Interviewer: Which surface of the target does the binder cover?

Designer: A helix and the neighbouring strand and loop residues of a bacterial tRNA (guanine-N(7)-)-methyltransferase. Every structure and outcome here is a computed prediction, with no laboratory measurement behind it.

Interviewer: The target sequence is: MGSKNKLRRFKENEKFENVIQPSREELTDNVFELKGKWSENFFKNDHPIVLELGCGKGEYTVELARKNPDKNFIGIDIKGARFWRGAKTALEEGLDNVAFIRTQIELIEYVFATNEVSEIWITFPDPQIKYKRTKHRLTNTDFLQRYKNVLKQDGIMHLKTDSEFMHGYTLGLLHGEGHEILYAHHDIYKNEYSPKEVTGIQTFYENQYLENGKPITYIRFKIK

The starting design, a 64-residue minibinder, is: MTKEEEFAKGLLKYLLDNGYSKEDAIKLVTKVYREDVGLSPDDENYSKKKILEIYDLIMKEKDD

In silico complex, binder last:
């Protein structure tokens, strides 16, 4: 993507009513107006709030919203130009149950209040395989605590990825730390008992992995 | 045991208790262990041998 297209998408995002781009200071100074107010002030309903971390283009966020009109979805990415497409698609289709926020996942506790979030999806994250990159893995102990702090009691976590390493790492960590694994499978499209709400959503990138014969893994869990 | 071996043992035990075949469980844990200790793909046989030793340890503990 050229710099002219990136700048155009940035300018369009500023006008999109479903795109929120707080400054770091607005978040860390704890003055972000939607914290604890997403249901009341943005969505204007009491539907469960569901996050997608690292939403990229926002395709998965939009498809989740289409299939689940009784839930509200928020796609999170550090690069707003990435989710410009998802934000625009949602507006064009009149989807009122989806928003996008440009921020770092490490700041999630400044975006959401305690018990504000019902579910969190982590989709195709960078696995951060090298040992010294462990602190950046989105399912490490520190990140799980951040998610726990914004999740409702019994809130649900979803990890969907093509990375066998990320799948195994997360399973081992969840088991070793005593979290509750509700479902796990290393090849969900070749298992007839895979949850349909997971196999029924395929993004452009996921289709590329499947066409190349890469299995897609999935974990559903609760943080204890 | 090292921290990496303890993690591998816990993961292997979980997979075996949750319907993974011996072959599938060892294959997955070997990949995770190799990366966790920083070994190259060329050290796959060493990593697999270590995981097989851990498997044997798990089976002995179940017999108790």
């Amino acid at each position: 993507m050229g710099s002219k297209n990136k700048l155009r998408r940035f300018k369009e995002n500023e006008k999109f009513e479903n795109v929120i781009q707080p400054s770091r200071e607005e978040l860390t100074d704890n003055v972000f107006e939607l914290k604890g107010k997403w249901s009341e002030n943005f969505f204007k309903n009491d539907h469960p709030i569901v996050l997608e971390l690292g939403c990229g283009k926002g395709e998965y966020t939009v498809e989740l919203a289409r299939k689940n009109p009784d839930k509200n979805f928020i796609g999170i990415d550090i690069k707003g130009a990435r989710f410009w497409r998802g934000a625009k698609t949602a507006l064009e289709e009149g989807l009122d149950n989806v928003a996008f926020i440009r921020t770092q996942i490490e700041l999630i506790e400044y975006v959401f209040a305690t018990n504000e979030v019902s579910e969190i999806w982590i989709t195709f994250p960078d696995p951060q395989i090298k040992y010294k990159r462990t602190k950046h893995r989105l399912t490490n102990t520190d990140f799980l605590q951040r998610y726990k702090n914004v999740l409702k009691q019994d809130g649900i976590m979803h990890l969907k990825t093509d990375s066998e390493f990320m799948h195994g790492y997360t399973l081992g960590l969840l088991h070793g730390e005593g979290h509750e694994i509700l479902y796990a499978h290393h090849d969900i499209y070749k298992n007839e008992y895979s949850p349909k709400e997971v196999t029924g959503i395929q993004t452009f990138y996921e289709n590329q992995y499947l066409e190349n014969g890469k299995p897609i893994t999935y974990i559903r869990f609760k943080i204890k | 045991m090292t921290k990496e071996e303890e993690f591998a043992k816990g993961l292997l035990k979980y997979l075996l208790d949750n319907g993974y075949s011996k072959e599938d469980a060892i294959k997955l844990v070997t990949k995770v262990y190799r990366e966790d200790v920083g070994l190259s793909p060329d050290d796959e046989n060493y990593s697999k041998k270590k995981i097989l030793e851990i498997y044997d340890l798990i089976m002995k503990e179940k017999d108790d």

Which residues make up that surface?

Designer: The target's helix supplies E164, F165, H167, G168, Y169, L171, G172, L173 and H175. Its I181, A184 and H185 lie in strands, and its I129, Y131 and H186 in loops.

Interviewer: Each variant is made from the best design so far and compared with it. Are the binder substitutions V32Q and E35F a help, a hindrance or neither?

Designer: A predicted hindrance. In the binder's second helix, they make a nonpolar position polar and an acidic one aromatic. Neither the start nor the variant is placed reliably on the target, so contacts cannot explain the result.

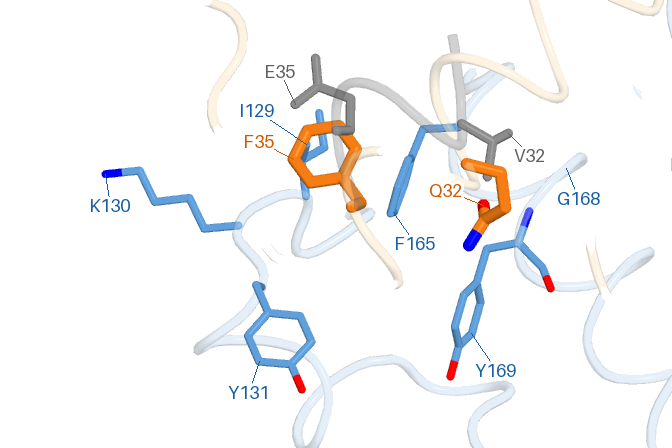
Binder substitutions E35F and V32Q near target I129, Y131, F165 and Y169, with old side chains gray, new ones orange and target residues blue. These views use one predicted model apiece and draw its polar contacts as dashes; only those that persist from model to model count as bonds in the text.

Interviewer: Is the variant with L11F and L28H a stronger or a weaker binder than the start?

Designer: A weaker one, by prediction. A leucine in each of the first two helices gives way to a ring, but without a dependable binding position I cannot say what either ring meets.

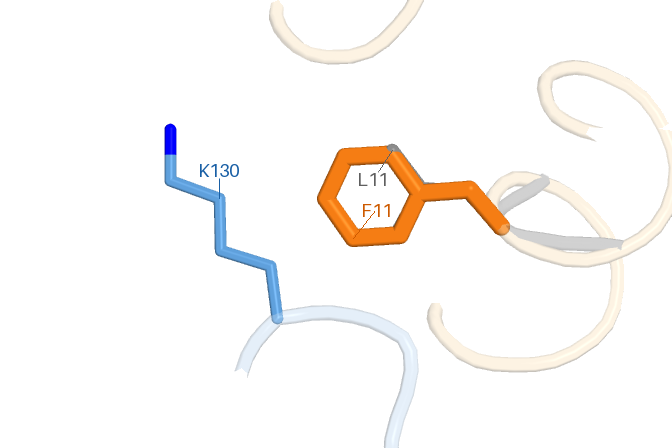
Binder substitution L11F near target K130, with the old binder laid onto the new pose.

Interviewer: Do G10L and V32L reduce affinity for the target?

Designer: Yes, predicted affinity falls. They add nonpolar bulk to the first and second helices, and the docking remains too uncertain to supply a reason.

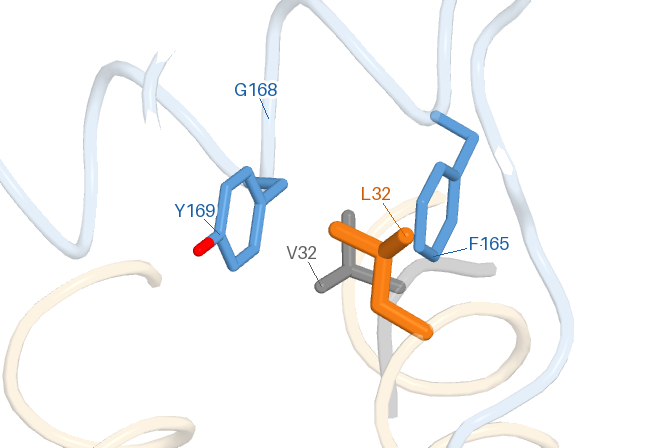
Binder substitution V32L with target F165, G168 and Y169.

Interviewer: Is binding lower or higher after Y20M and V32I?

Designer: Lower, as modelled. A binder loop loses an aromatic ring and its hydroxyl, while position 32 gains a carbon. There are no trustworthy contacts to interpret.

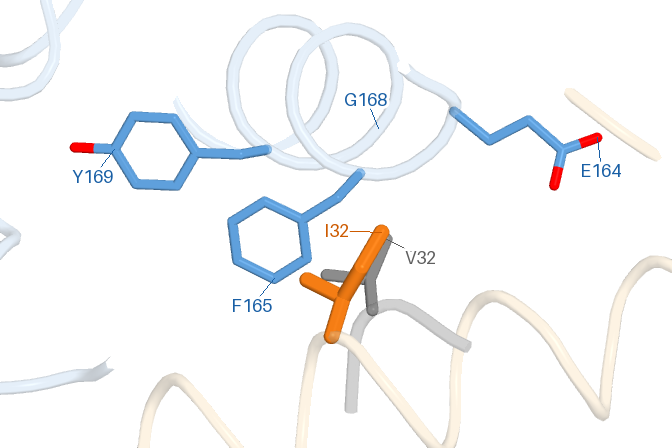
Binder substitution V32I with target E164, F165, G168 and Y169.

Interviewer: Is the variant with L28S and V32L expected to keep, gain or lose binding?

Designer: It is likely to lose binding. Both sit in the second helix, and serine is smaller, more polar and less helix-forming than leucine. That may matter, but the binder's placement is still unresolved.

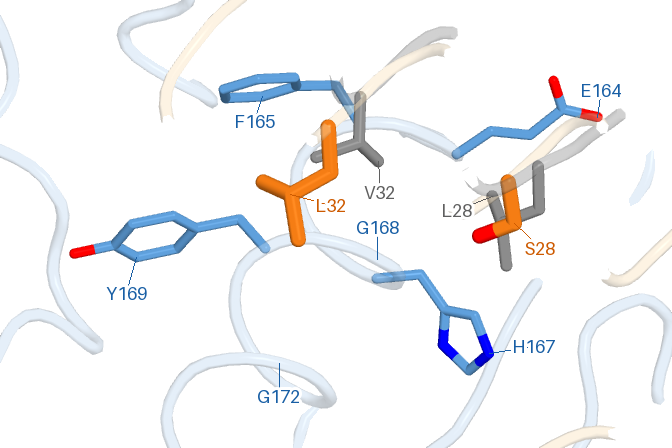
Binder substitutions V32L and L28S with target E164, F165, H167, G168 and Y169.

Interviewer: What is your verdict on L11H with V32M?

Designer: They hinder predicted binding. A polar ring enters the first helix and a longer, flexible chain enters the second, with no reliable interface to show the cause. The start remains the best design so far.

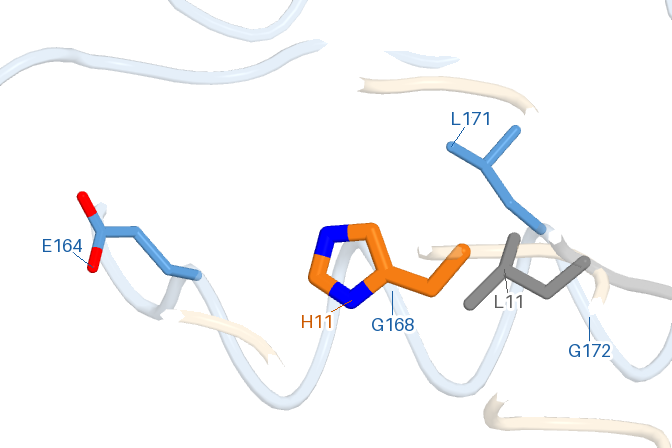
Binder substitution L11H with target E164, G168, L171 and G172.

Interviewer: Which better describes the variant with L15M and L28I, stronger or weaker?

Designer: Far stronger, in the prediction. Where the start has no settled position, this variant docks with confidence. Binder I28, in the second helix, rests against target E164 and H186, while M15, in the first, just grazes target L171.

Both substitutions keep nonpolar character and alter shape: isoleucine branches closer to the backbone than leucine, and methionine is unbranched. They may let the helices settle better against each other and the target, although their contributions cannot be separated. Both are carried forward.

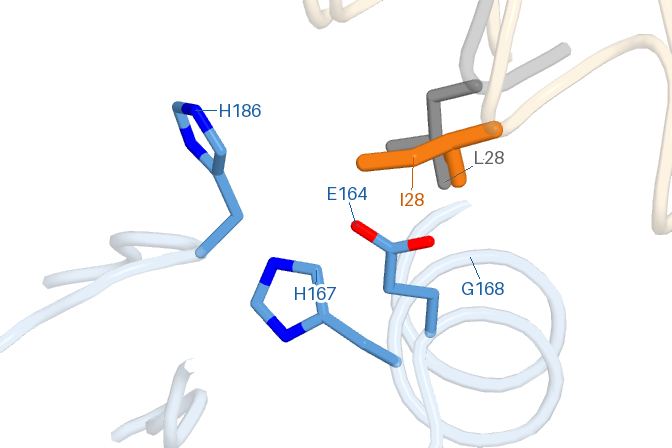
Binder substitution L28I with target E164, H167, G168 and H186.

Interviewer: On that new background, do F7Y and Y14F reduce affinity?

Designer: Yes, computed affinity drops. In the binder's first helix, F7 lies against target G172 and L173. Y7 hydrogen bonds to the backbone of both, but keeps its packing only with G172. Binder position 14 contacts target H175 and I181 with either ring, and binder M15 now sits more firmly against target L171.

Added contacts therefore need not mean a better design. Perhaps burying the new hydroxyl costs more than its hydrogen bonds repay, or the hydroxyl removed from position 14 matters. Neither substitution is kept.

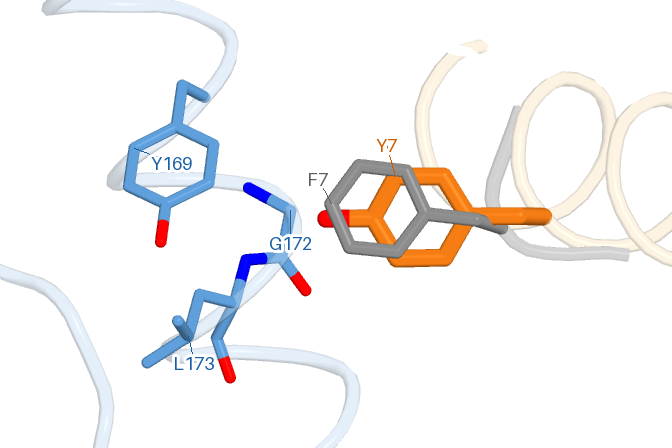
Binder substitution F7Y with target Y169, G172 and L173.

Interviewer: Does binding come out lower or higher with G10A and Y20E?

Designer: Neither; it is predicted to be essentially the same. Binder position 10 only brushes target H175 as either glycine or alanine. In the binder's loop, Y20 hydrogen bonds to target H167 and leans on H167, L171 and H186, whereas E20 both packs against and hydrogen bonds to H186. The new bond may offset the lost contacts, or alanine may compensate by steadying the helix. The best design so far keeps G10 and Y20.

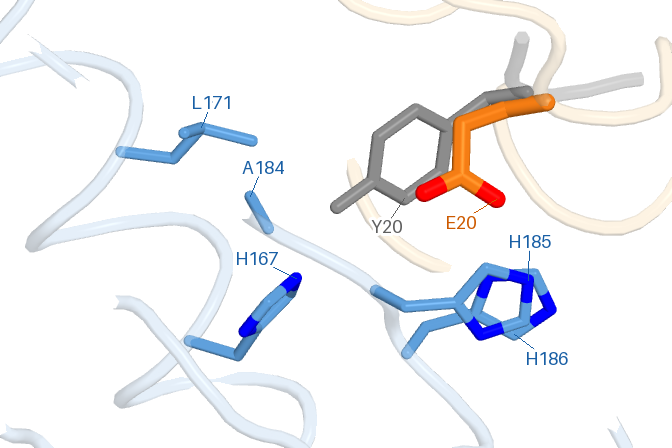
Binder substitution Y20E with target H167, L171 and H186.

Interviewer: Should I expect binding to be kept, gained or lost with L11F and E35L?

Designer: Expect a large loss. Beforehand, binder L11 fits against target G168, L171 and G172, and binder E35 against target I129 and F165. The variant can no longer be placed reliably. The two target glycines leave a shallow patch where helices can approach closely, and phenylalanine may be too bulky there, though E35L could also contribute.

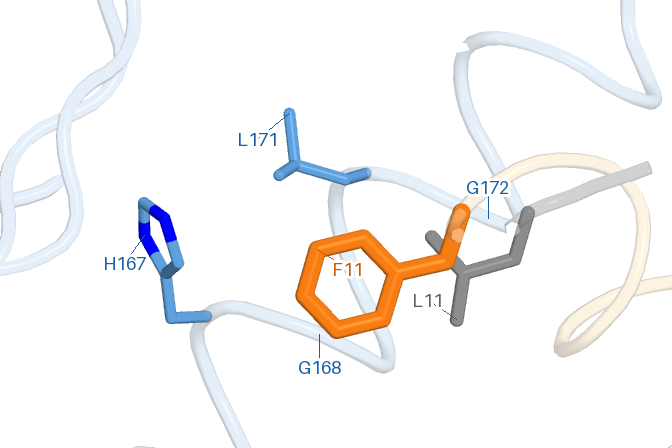
Binder substitution L11F with target H167, G168, L171 and G172.

Interviewer: Do D24I and E35M help, hinder or make no difference?

Designer: They help predicted binding greatly. Both are in the binder's second helix. D24 touches and hydrogen bonds to target H186; I24 gives up the bond and keeps the packing. M35 meets target I129 and F165, just as E35 does.

Since the partners are unchanged, I infer that the chemistry suits them better. Holding a charge against nonpolar side chains is costly, and methionine avoids that cost. Removing two acids may also ease repulsion from target E164. The credit belongs to the pair, and both join M15 and I28 in the best design so far.

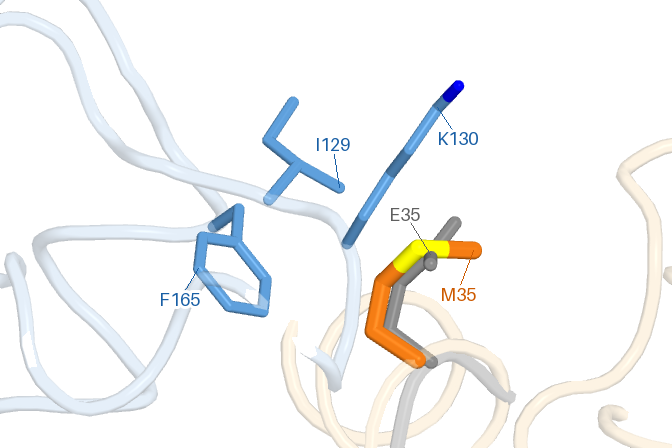
Binder substitution E35M with target I129, K130 and F165.

Interviewer: Do F7L and Y14N make a stronger or a weaker binder than that design?

Designer: A far weaker one, as computed. The first helix loses two rings, F7 from against target G172 and L173, and Y14 from against target H175 and I181. The smaller replacements probably cannot cover the same surface, but the variant has no dependable docking to confirm it.

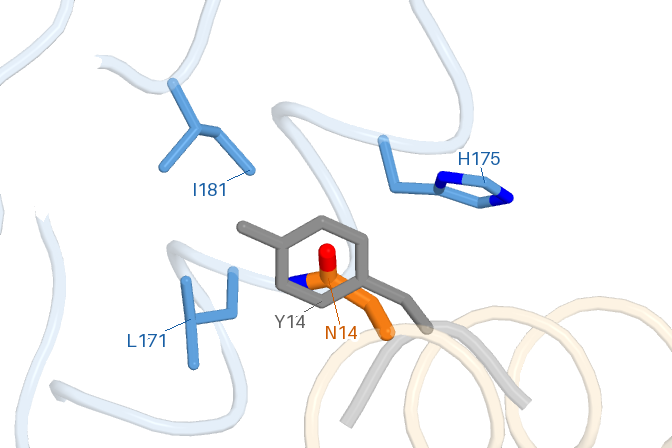
Binder substitution Y14N with target L171, H175 and I181.

Interviewer: Is affinity reduced by I28N and D36Y?

Designer: Yes, modelled affinity falls sharply. In the best design so far, binder I28 rests on target E164, and D36, further along the second helix, makes only glancing contact with target Y131. The variant's placement is uncertain. Asparagine may be too polar for a packing position, or tyrosine may be hard to accommodate at the edge.

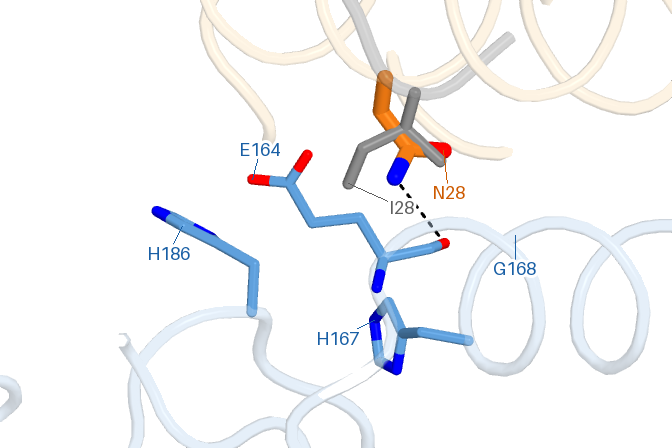
Binder substitution I28N with target E164, H167, G168 and H186.

Interviewer: After Y14E and I24E, is binding lower or higher?

Designer: Much lower, by prediction. Binder Y14 normally covers target H175 and I181, and binder I24 meets target H186; with the glutamates, no reliable arrangement emerges. Replacing two packing side chains with charges plausibly sacrifices nonpolar contact and makes it costlier to shed water.

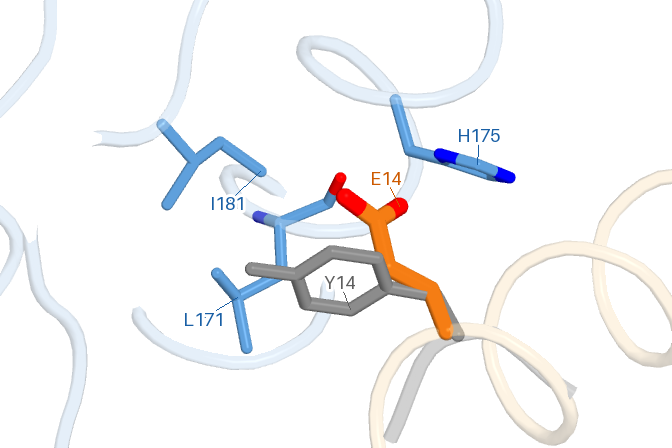
Binder substitution Y14E with target L171, H175 and I181, the variant laid onto the earlier design's pose.

Interviewer: Is the variant with I24K and M35E likely to keep, gain or lose binding?

Designer: It is expected to lose binding. Binder K24 retains the contact I24 makes with target H186 and adds a salt bridge to target E164. Binder E35, like M35, lies against target I129 and F165. Elsewhere, binder Y14, Y20 and V32 gain packing with target L171, H167 and F165, respectively.

Returning a charge to the nonpolar patch may outweigh those gains, which would fit the earlier result with E35M, but lysine could carry a cost of its own. Neither substitution is kept.

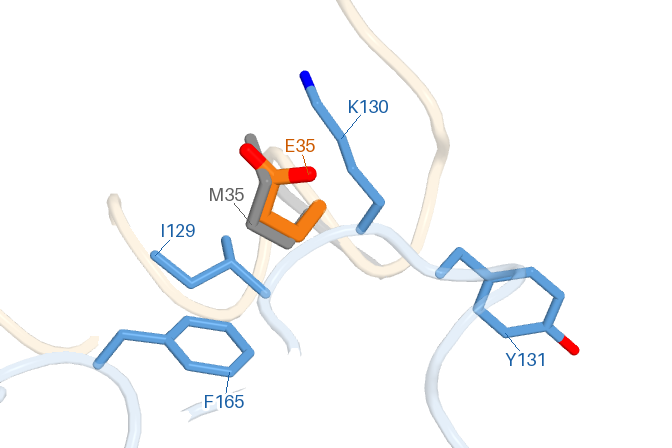
Binder substitution M35E with target I129, K130, Y131 and F165.

Interviewer: Which design ranks best overall?

Designer: The one carrying L15M, D24I, L28I and E35M, which has a confidently modelled interface and is predicted to bind far better than the start. Its sequence is: MTKEEEFAKGLLKYMLDNGYSKEIAIKIVTKVYRMDVGLSPDDENYSKKKILEIYDLIMKEKDD

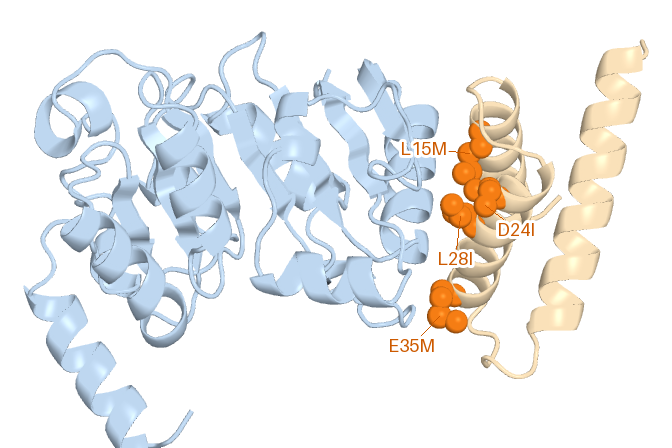
The whole final complex, with the target pale blue, the binder pale orange and the side chains that differ from the start as orange spheres.

Interviewer: What does this target want from a binder?

Designer: The predictions favor close nonpolar packing along the target's helix, with polar contacts alongside. On the binder's first helix, that means aromatic F7 over target G172 and L173, aliphatic L11 against G168, L171 and G172, aromatic Y14 against H175 and I181, and flexible M15 beside L171. In the binder's loop, Y20 hydrogen bonds to target H167 and packs against L171 and H186, although glutamate is tolerated there together with G10A.

On the second helix, they favor nonpolar I24 at target H186, I28 at E164, V32 at G168 and Y169, and M35 at I129 and F165. Binder K27 and K31 form salt bridges with target E164, though no variant tests them.

They disfavor rings at binder position 11, losing the rings at 7 and 14, polar residues at 28, and charges at 24 and 35. Every variant replacing V32 also fares worse, though only on the uncertainly docked starting design. Because the substitutions all come in pairs, these preferences for single positions remain inferences. An extra hydrogen bond or salt bridge is no guarantee of improvement here, and the predictions lean toward side chains whose shape and polarity match the surface they cover.